User: A lone glutamate stands out in this site on FlgC, a flagellar basal body rod protein from Rhodospirillales.

Target: MNDLKAAMHASASGLHVQGVRQRIISENLANAASTGSVPSEDPYQRKVLTFRNMLDEATGAMTVEVARVGRDTRTDFETRYDPSHPAADENGYVKLPNVNRLVEIADMKEASLTSEALTKSQQSAYEMLSKIYDLLNSR

Starting minibinder: MKKEVKKELKRFLSKFLTVQKNFMVFFTKPPTSPKESKKARKEFLSKLQKIFEDFKKRIKRLI

The predicted pose of the binder on its target:
Amino acid sequence: MNDLKAAMHASASGLHVQGVRQRIISENLANAASTGSVPSEDPYQRKVLTFRNMLDEATGAMTVEVARVGRDTRTDFETRYDPSHPAADENGYVKLPNVNRLVEIADMKEASLTSEALTKSQQSAYEMLSKIYDLLNSR
Amino acid sequence: MKKEVKKELKRFLSKFLTVQKNFMVFFTKPPTSPKESKKARKEFLSKLQKIFEDFKKRIKRLI
């Protein structure tokens, strides 16, 4: 049963990092319109994250963990003409977060589908093991 | 009979662990397109289905 525990540990680590990913995406979505309060203040900057693997050689479990949560510095802030806005510059333009709602929604869907796949694999394995346990214990 | 069931269970769990391991490695690759992610997820589920069906067949032959 050590292989089952290793496989479940691997799946649990995957589900955990997908949960972190979903929380980051939710924060980006919630702040997609969070401008600065004055012209000199940058708006909310999109969060990004990276992962790394860990191998437990004793069990063969390959787990994943969050390596870094950072900010997206490669995507420029877009602007919108809104001269009445407190953060509008001298030309009437407001910097907007570098968050694309459609991209974030697609990423949320992807994270959800990956979590479903991991959950289904765990559930199917436990159900099958339960049936075999019953068979092995029946006389 | 129970010895052969335990043997098949070990075989199944080893394959299950390998499939999980390969999928976990995929998560750490550089950001991938939605197509590549969908393909990896489909491969994962397909491989799982094959090992589940193979295990079911082998257990049926023992009972």

How does the binder sit?

Advisor: Its two helices lie against a largely helical surface bearing the target's Glu110. All structures and binding effects here are computed from modelled interfaces, not measured. Each trial alters the template, the best binder so far.

User: Do Q20Y and K38R make it a better binder?

Advisor: Yes, in the prediction, and this becomes the template. On helix 1, Tyr20 trades glutamine's hydrogen bonds to the target's Ser11 and Ser121 for packing against Ser11. On helix 2, Arg38 forms a salt bridge with Glu110, which lysine only grazes. Either replacement could be responsible.

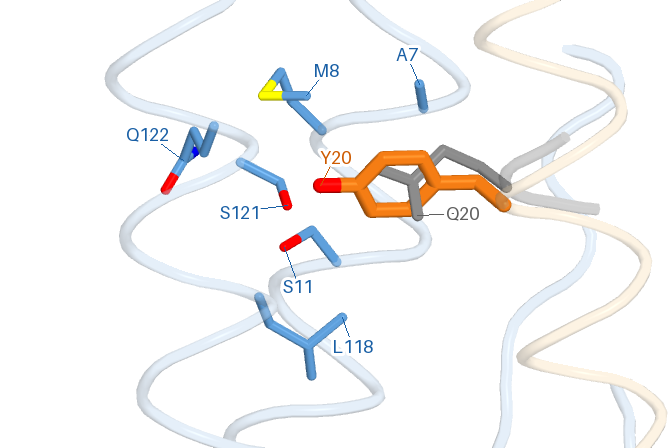
Q20Y near the target's Ser11 and Ser121, with the old side chain gray, the new orange and target residues blue. Throughout, dashed lines are the polar contacts of just the one model drawn; the text counts only contacts that most of the models share.

User: How do M24L and F52K affect the favourability of binding?

Advisor: It is predicted to drop. Leu24, on helix 1, loses the target's Gly14 and the backbone hydrogen bond to Asn53. Lys52, on helix 2, keeps the target's Met128 but gives up the ring's packing on Ser124 and Ala125.

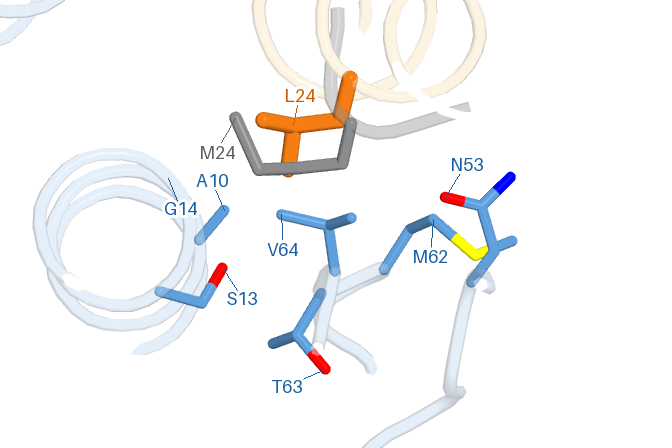
M24L near the target's Ala10, Gly14 and Asn53.

User: Would R38M and F55Y hurt binding?

Advisor: Yes, they are predicted to hurt badly. Uncharged Met38 cannot form the salt bridge to the target's Glu110. Tyr55, on helix 2, loses the target's Ile132, perhaps because a hydroxyl suits that oily patch poorly.

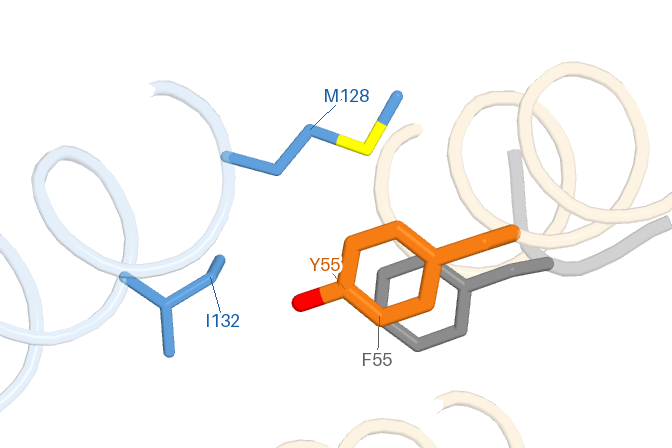
F55Y near the target's Met128 and Ile132.

User: Is binding lost with M1R and L17I?

Advisor: Predicted binding declines. The binder's first residue makes no lasting contact either way. On helix 1, Leu17 covers the target's Asp3, Ala6 and Ala7, whereas isoleucine, branching nearer the backbone, reaches only Ala7.

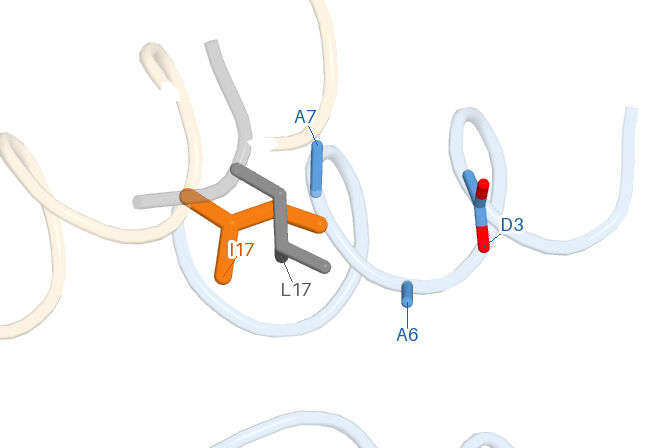
L17I near the target's Asp3, Ala6 and Ala7.

User: Does the P34S, F55M variant bind less or more avidly than the template?

Advisor: Far less avidly, as modelled. Pro34, starting helix 2, rests on the target's Val103, Ala106 and Asp107. The binder shifts, and Ser34 instead meets Leu113 and forms a backbone hydrogen bond with Glu110. Met55 keeps the target's Ile132 but loses Met128.

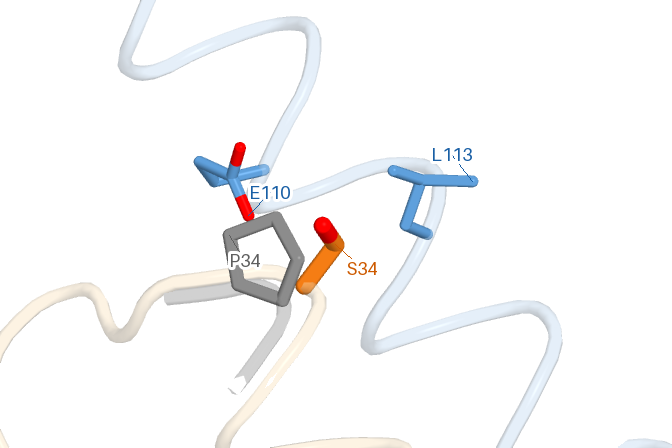
P34S near the target's Glu110 and Leu113, with the old binder laid onto the new pose.

User: Does P34K make a better binder?

Advisor: No, a worse one by prediction. Lysine merely brushes the target's Ala106, and the binder's Arg38 loses its salt bridge. Proline's compact ring may help seat this end of the helix in this template.

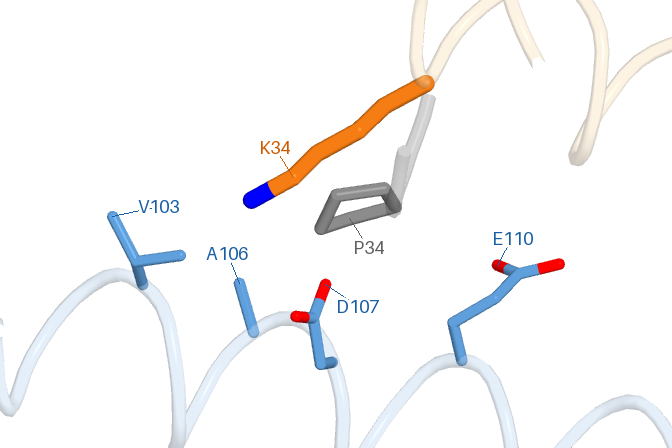
P34K near the target's Val103, Ala106 and Asp107.

User: What do L13N and R41L do to the favourability of binding?

Advisor: The computed favourability falls sharply. Polar Asn13, on helix 1, keeps the target's Leu4 and gains Asp3 but loses oily Leu129. Leu41, on helix 2, still packs on the target's Leu113 but cannot replace arginine's salt bridge to Glu110.

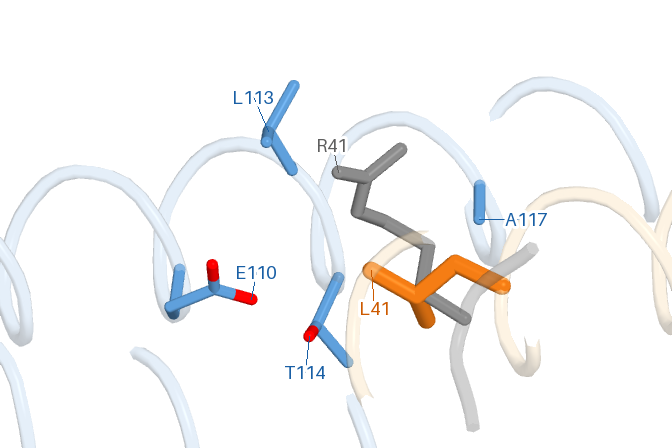
R41L near the target's Glu110, Leu113 and Thr114.

User: Would L17F and K56D weaken the grip?

Advisor: Yes, that is the prediction. Bulkier Phe17 keeps the target's Ala6 but exchanges Asp3 and Ala7 for Ala61. On helix 2, short Asp56 loses lysine's packing against the target's Met128.

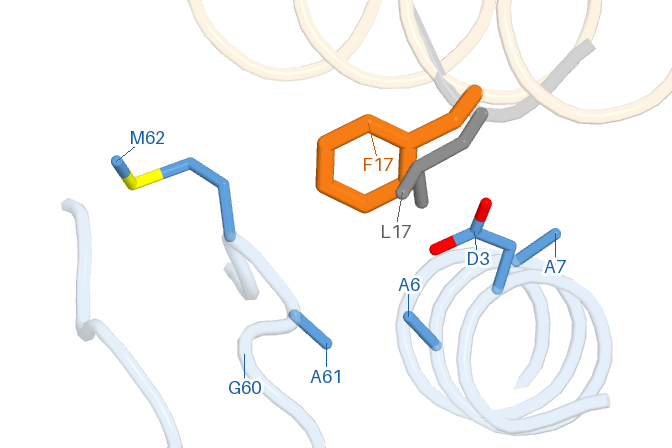
L17F near the target's Ala6, Ala7 and Ala61.

User: Is binding lost with F52L?

Advisor: Yes, predicted binding declines steeply. Phenylalanine lies across the target's Ser124, Ala125 and Met128, while leucine only skims Ser124 and Met128. Being hydrophobic seems insufficient here without the ring's reach and breadth.

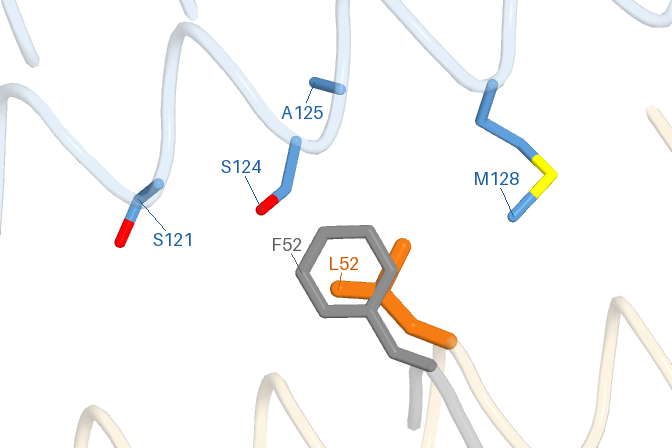
F52L near the target's Ser124, Ala125 and Met128.

User: Does M24L alone bind less or more avidly?

Advisor: Less avidly, by prediction. Leucine again keeps the target's Ala10 and Val64 but loses Gly14 and the backbone hydrogen bond to Asn53. Slender, flexible methionine probably fits better between the target's helix and strands.

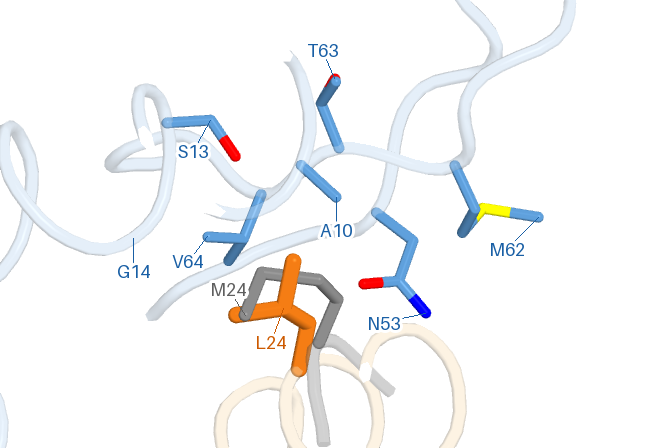
M24L near the target's Ala10, Gly14 and Val64.

User: Do F23D and L45Q improve the binder?

Advisor: No, it is predicted to be far worse. In the template, Phe23 on helix 1 covers the target's Thr114 and Leu118, and Leu45 on helix 2 covers Ala117. Polar replacements plausibly spoil that packing, but no reliable pose emerges to show how.

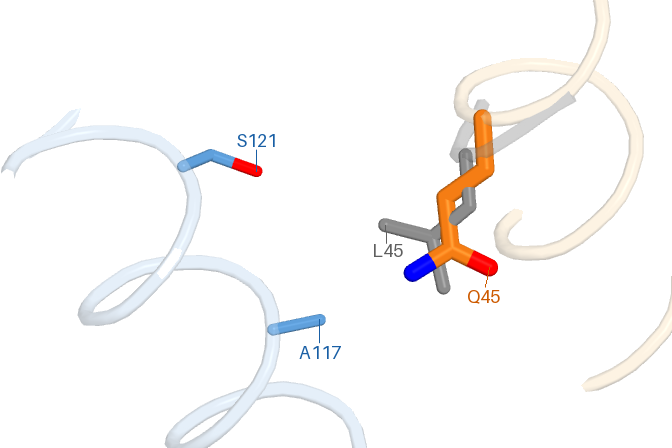
L45Q with the target's Ala117 and Ser121.

User: How does favourability respond to R41V and F52M?

Advisor: It plunges in the prediction, and the binder's placement is too uncertain to read contacts. Valine has no charge for the target's Glu110, and methionine lacks the ring that covers Ser124, Ala125 and Met128.

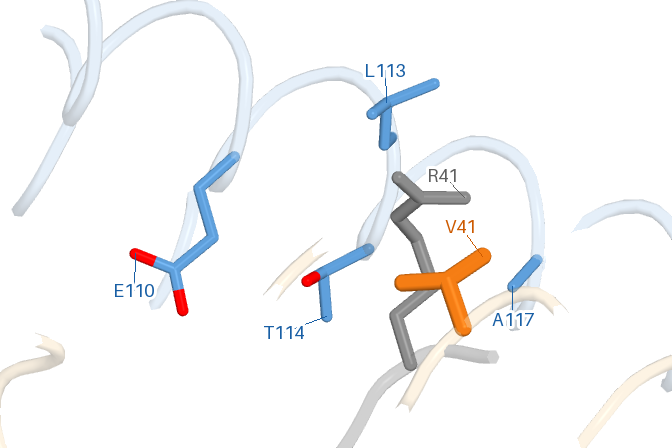
R41V with the target's Glu110, Leu113 and Ala117.

User: Would F27L and P34K hurt binding?

Advisor: No, they should help, actually, and both enter the template. On helix 1, Phe27 packs on the target's Gln18 and Thr114, while Leu27 touches these and their neighbours only lightly. Lys34 again just brushes Ala106. Since P34K alone fares worse, F27L appears to drive the gain in this pairing. The lighter contacts don't explain why, though the binder's Phe16 now reaches the target's Met128, and Tyr20 reaches Met8.

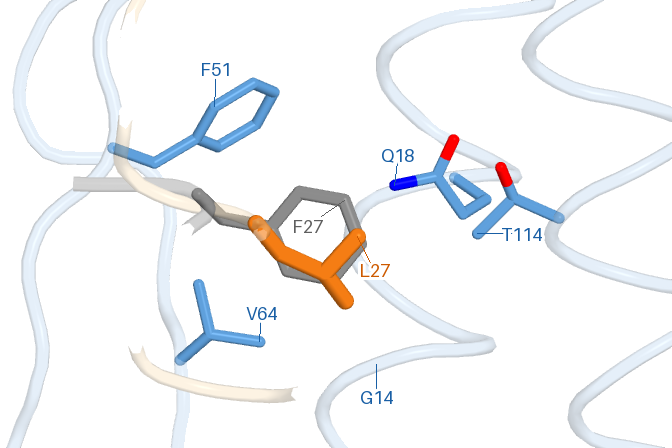
F27L near the target's Gln18, Phe51 and Thr114.

User: Is binding lost with K21R and L45K?

Advisor: Yes, modelled binding declines. Arg21, on helix 1, packs on the target's Met62 as lysine does. Lys45 keeps the target's Ala117 but loses leucine's contacts with Ser121 and Lys120, whose like charge may repel it.

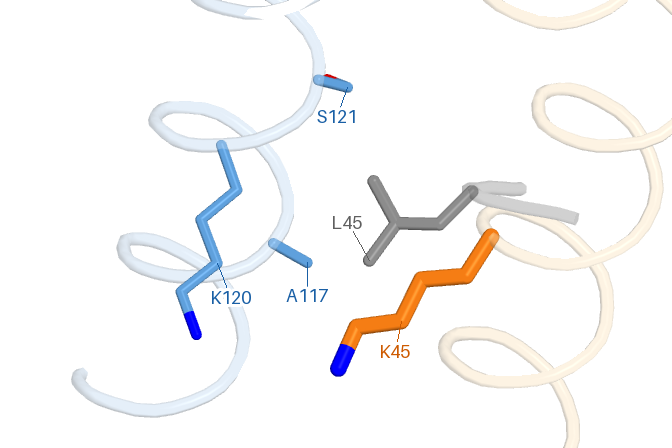
L45K near the target's Ala117, Lys120 and Ser121.

User: Does the F16W, L45W variant bind less or more avidly?

Advisor: It is expected to bind less avidly. Trp16, on helix 1, keeps the target's Leu4, Ala7 and Ala125 but loses Met128, and Trp45 loses Ala117. The larger rings may fit these spaces poorly.

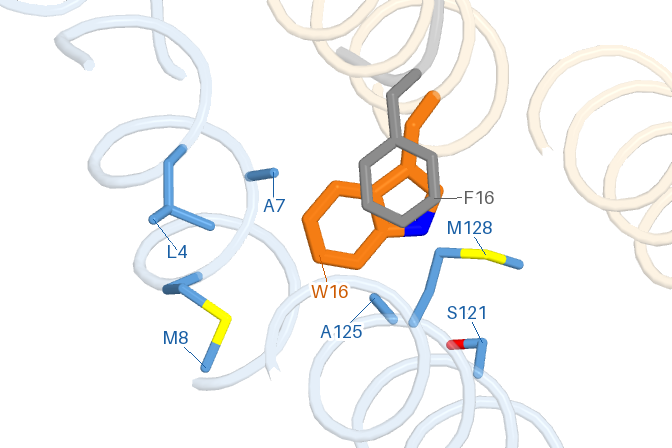
F16W near the target's Leu4, Ala125 and Met128.

User: Does F12M make a better binder?

Advisor: Yes, by prediction, and it joins the template. On helix 1, Phe12 only grazes the target's Met128, whereas methionine packs on Ile132. Its flexibility probably lets it reach a surface the rigid ring misses.

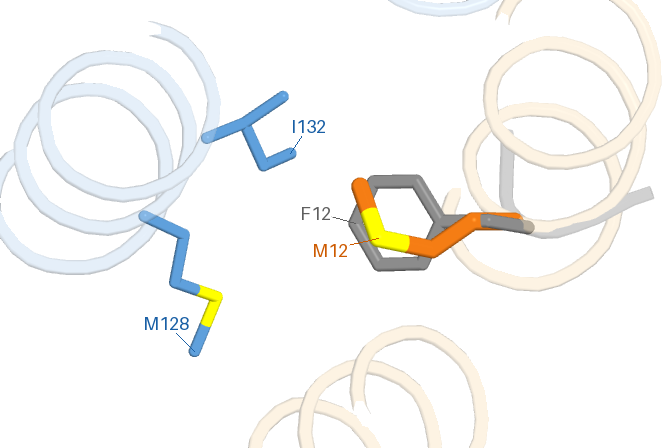
F12M near the target's Met128 and Ile132.

User: How does K2D affect the favourability of binding?

Advisor: It is essentially unaffected in the prediction, so the template stays. At this tip of helix 1, neither side chain holds a lasting contact, which may be why reversing the charge matters little.

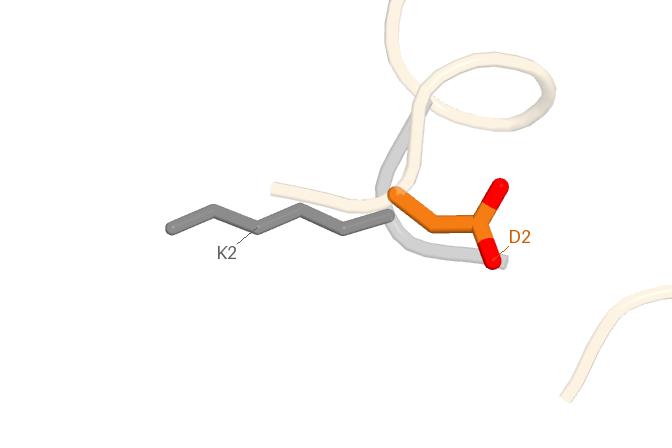
K2D, with no target residue close enough to draw.

User: Which design is best overall?

Advisor: The one carrying F12M, Q20Y, F27L, P34K and K38R. It is predicted to bind far better than the start, with a confidently modelled interface.

Final binder: MKKEVKKELKRMLSKFLTVYKNFMVFLTKPPTSKKESRKARKEFLSKLQKIFEDFKKRIKRLI

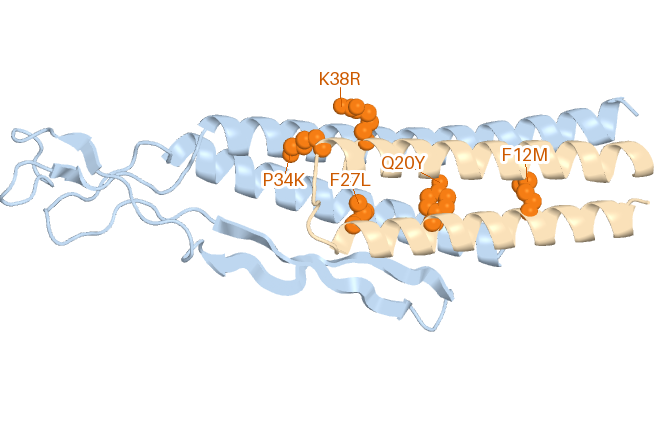
The final complex, with the target pale blue, the binder pale orange and side chains that differ from the start as orange spheres.

User: What does this target want from a binder?

Advisor: The predictions favor broad hydrophobic packing with a few polar anchors. On binder helix 1, they favor Met12 against the target's Ile132, Phe16 over Ala125 and Met128, Leu17 over Ala6 and Ala7, Phe23 on Leu118, and Met24 beside Ala10 and Asn53. The binder's Tyr20 ends up both packing on and hydrogen bonding to the target's Ser121, and leucine is preferred at binder position 27, at least alongside Lys34.

On helix 2, they favor Arg41 paired with the target's Glu110, Leu45 on Ala117, and Phe52 and Phe55 along the patch around Met128 and Ile132. Arg38 is retained, though its salt bridge is absent from the final interface.

The clearest things to avoid are leucine at binder positions 24 and 52. Paired replacements also argue, less directly, against removing Arg41's charge, making the hydrophobic contacts polar, or enlarging positions 16, 17 and 45.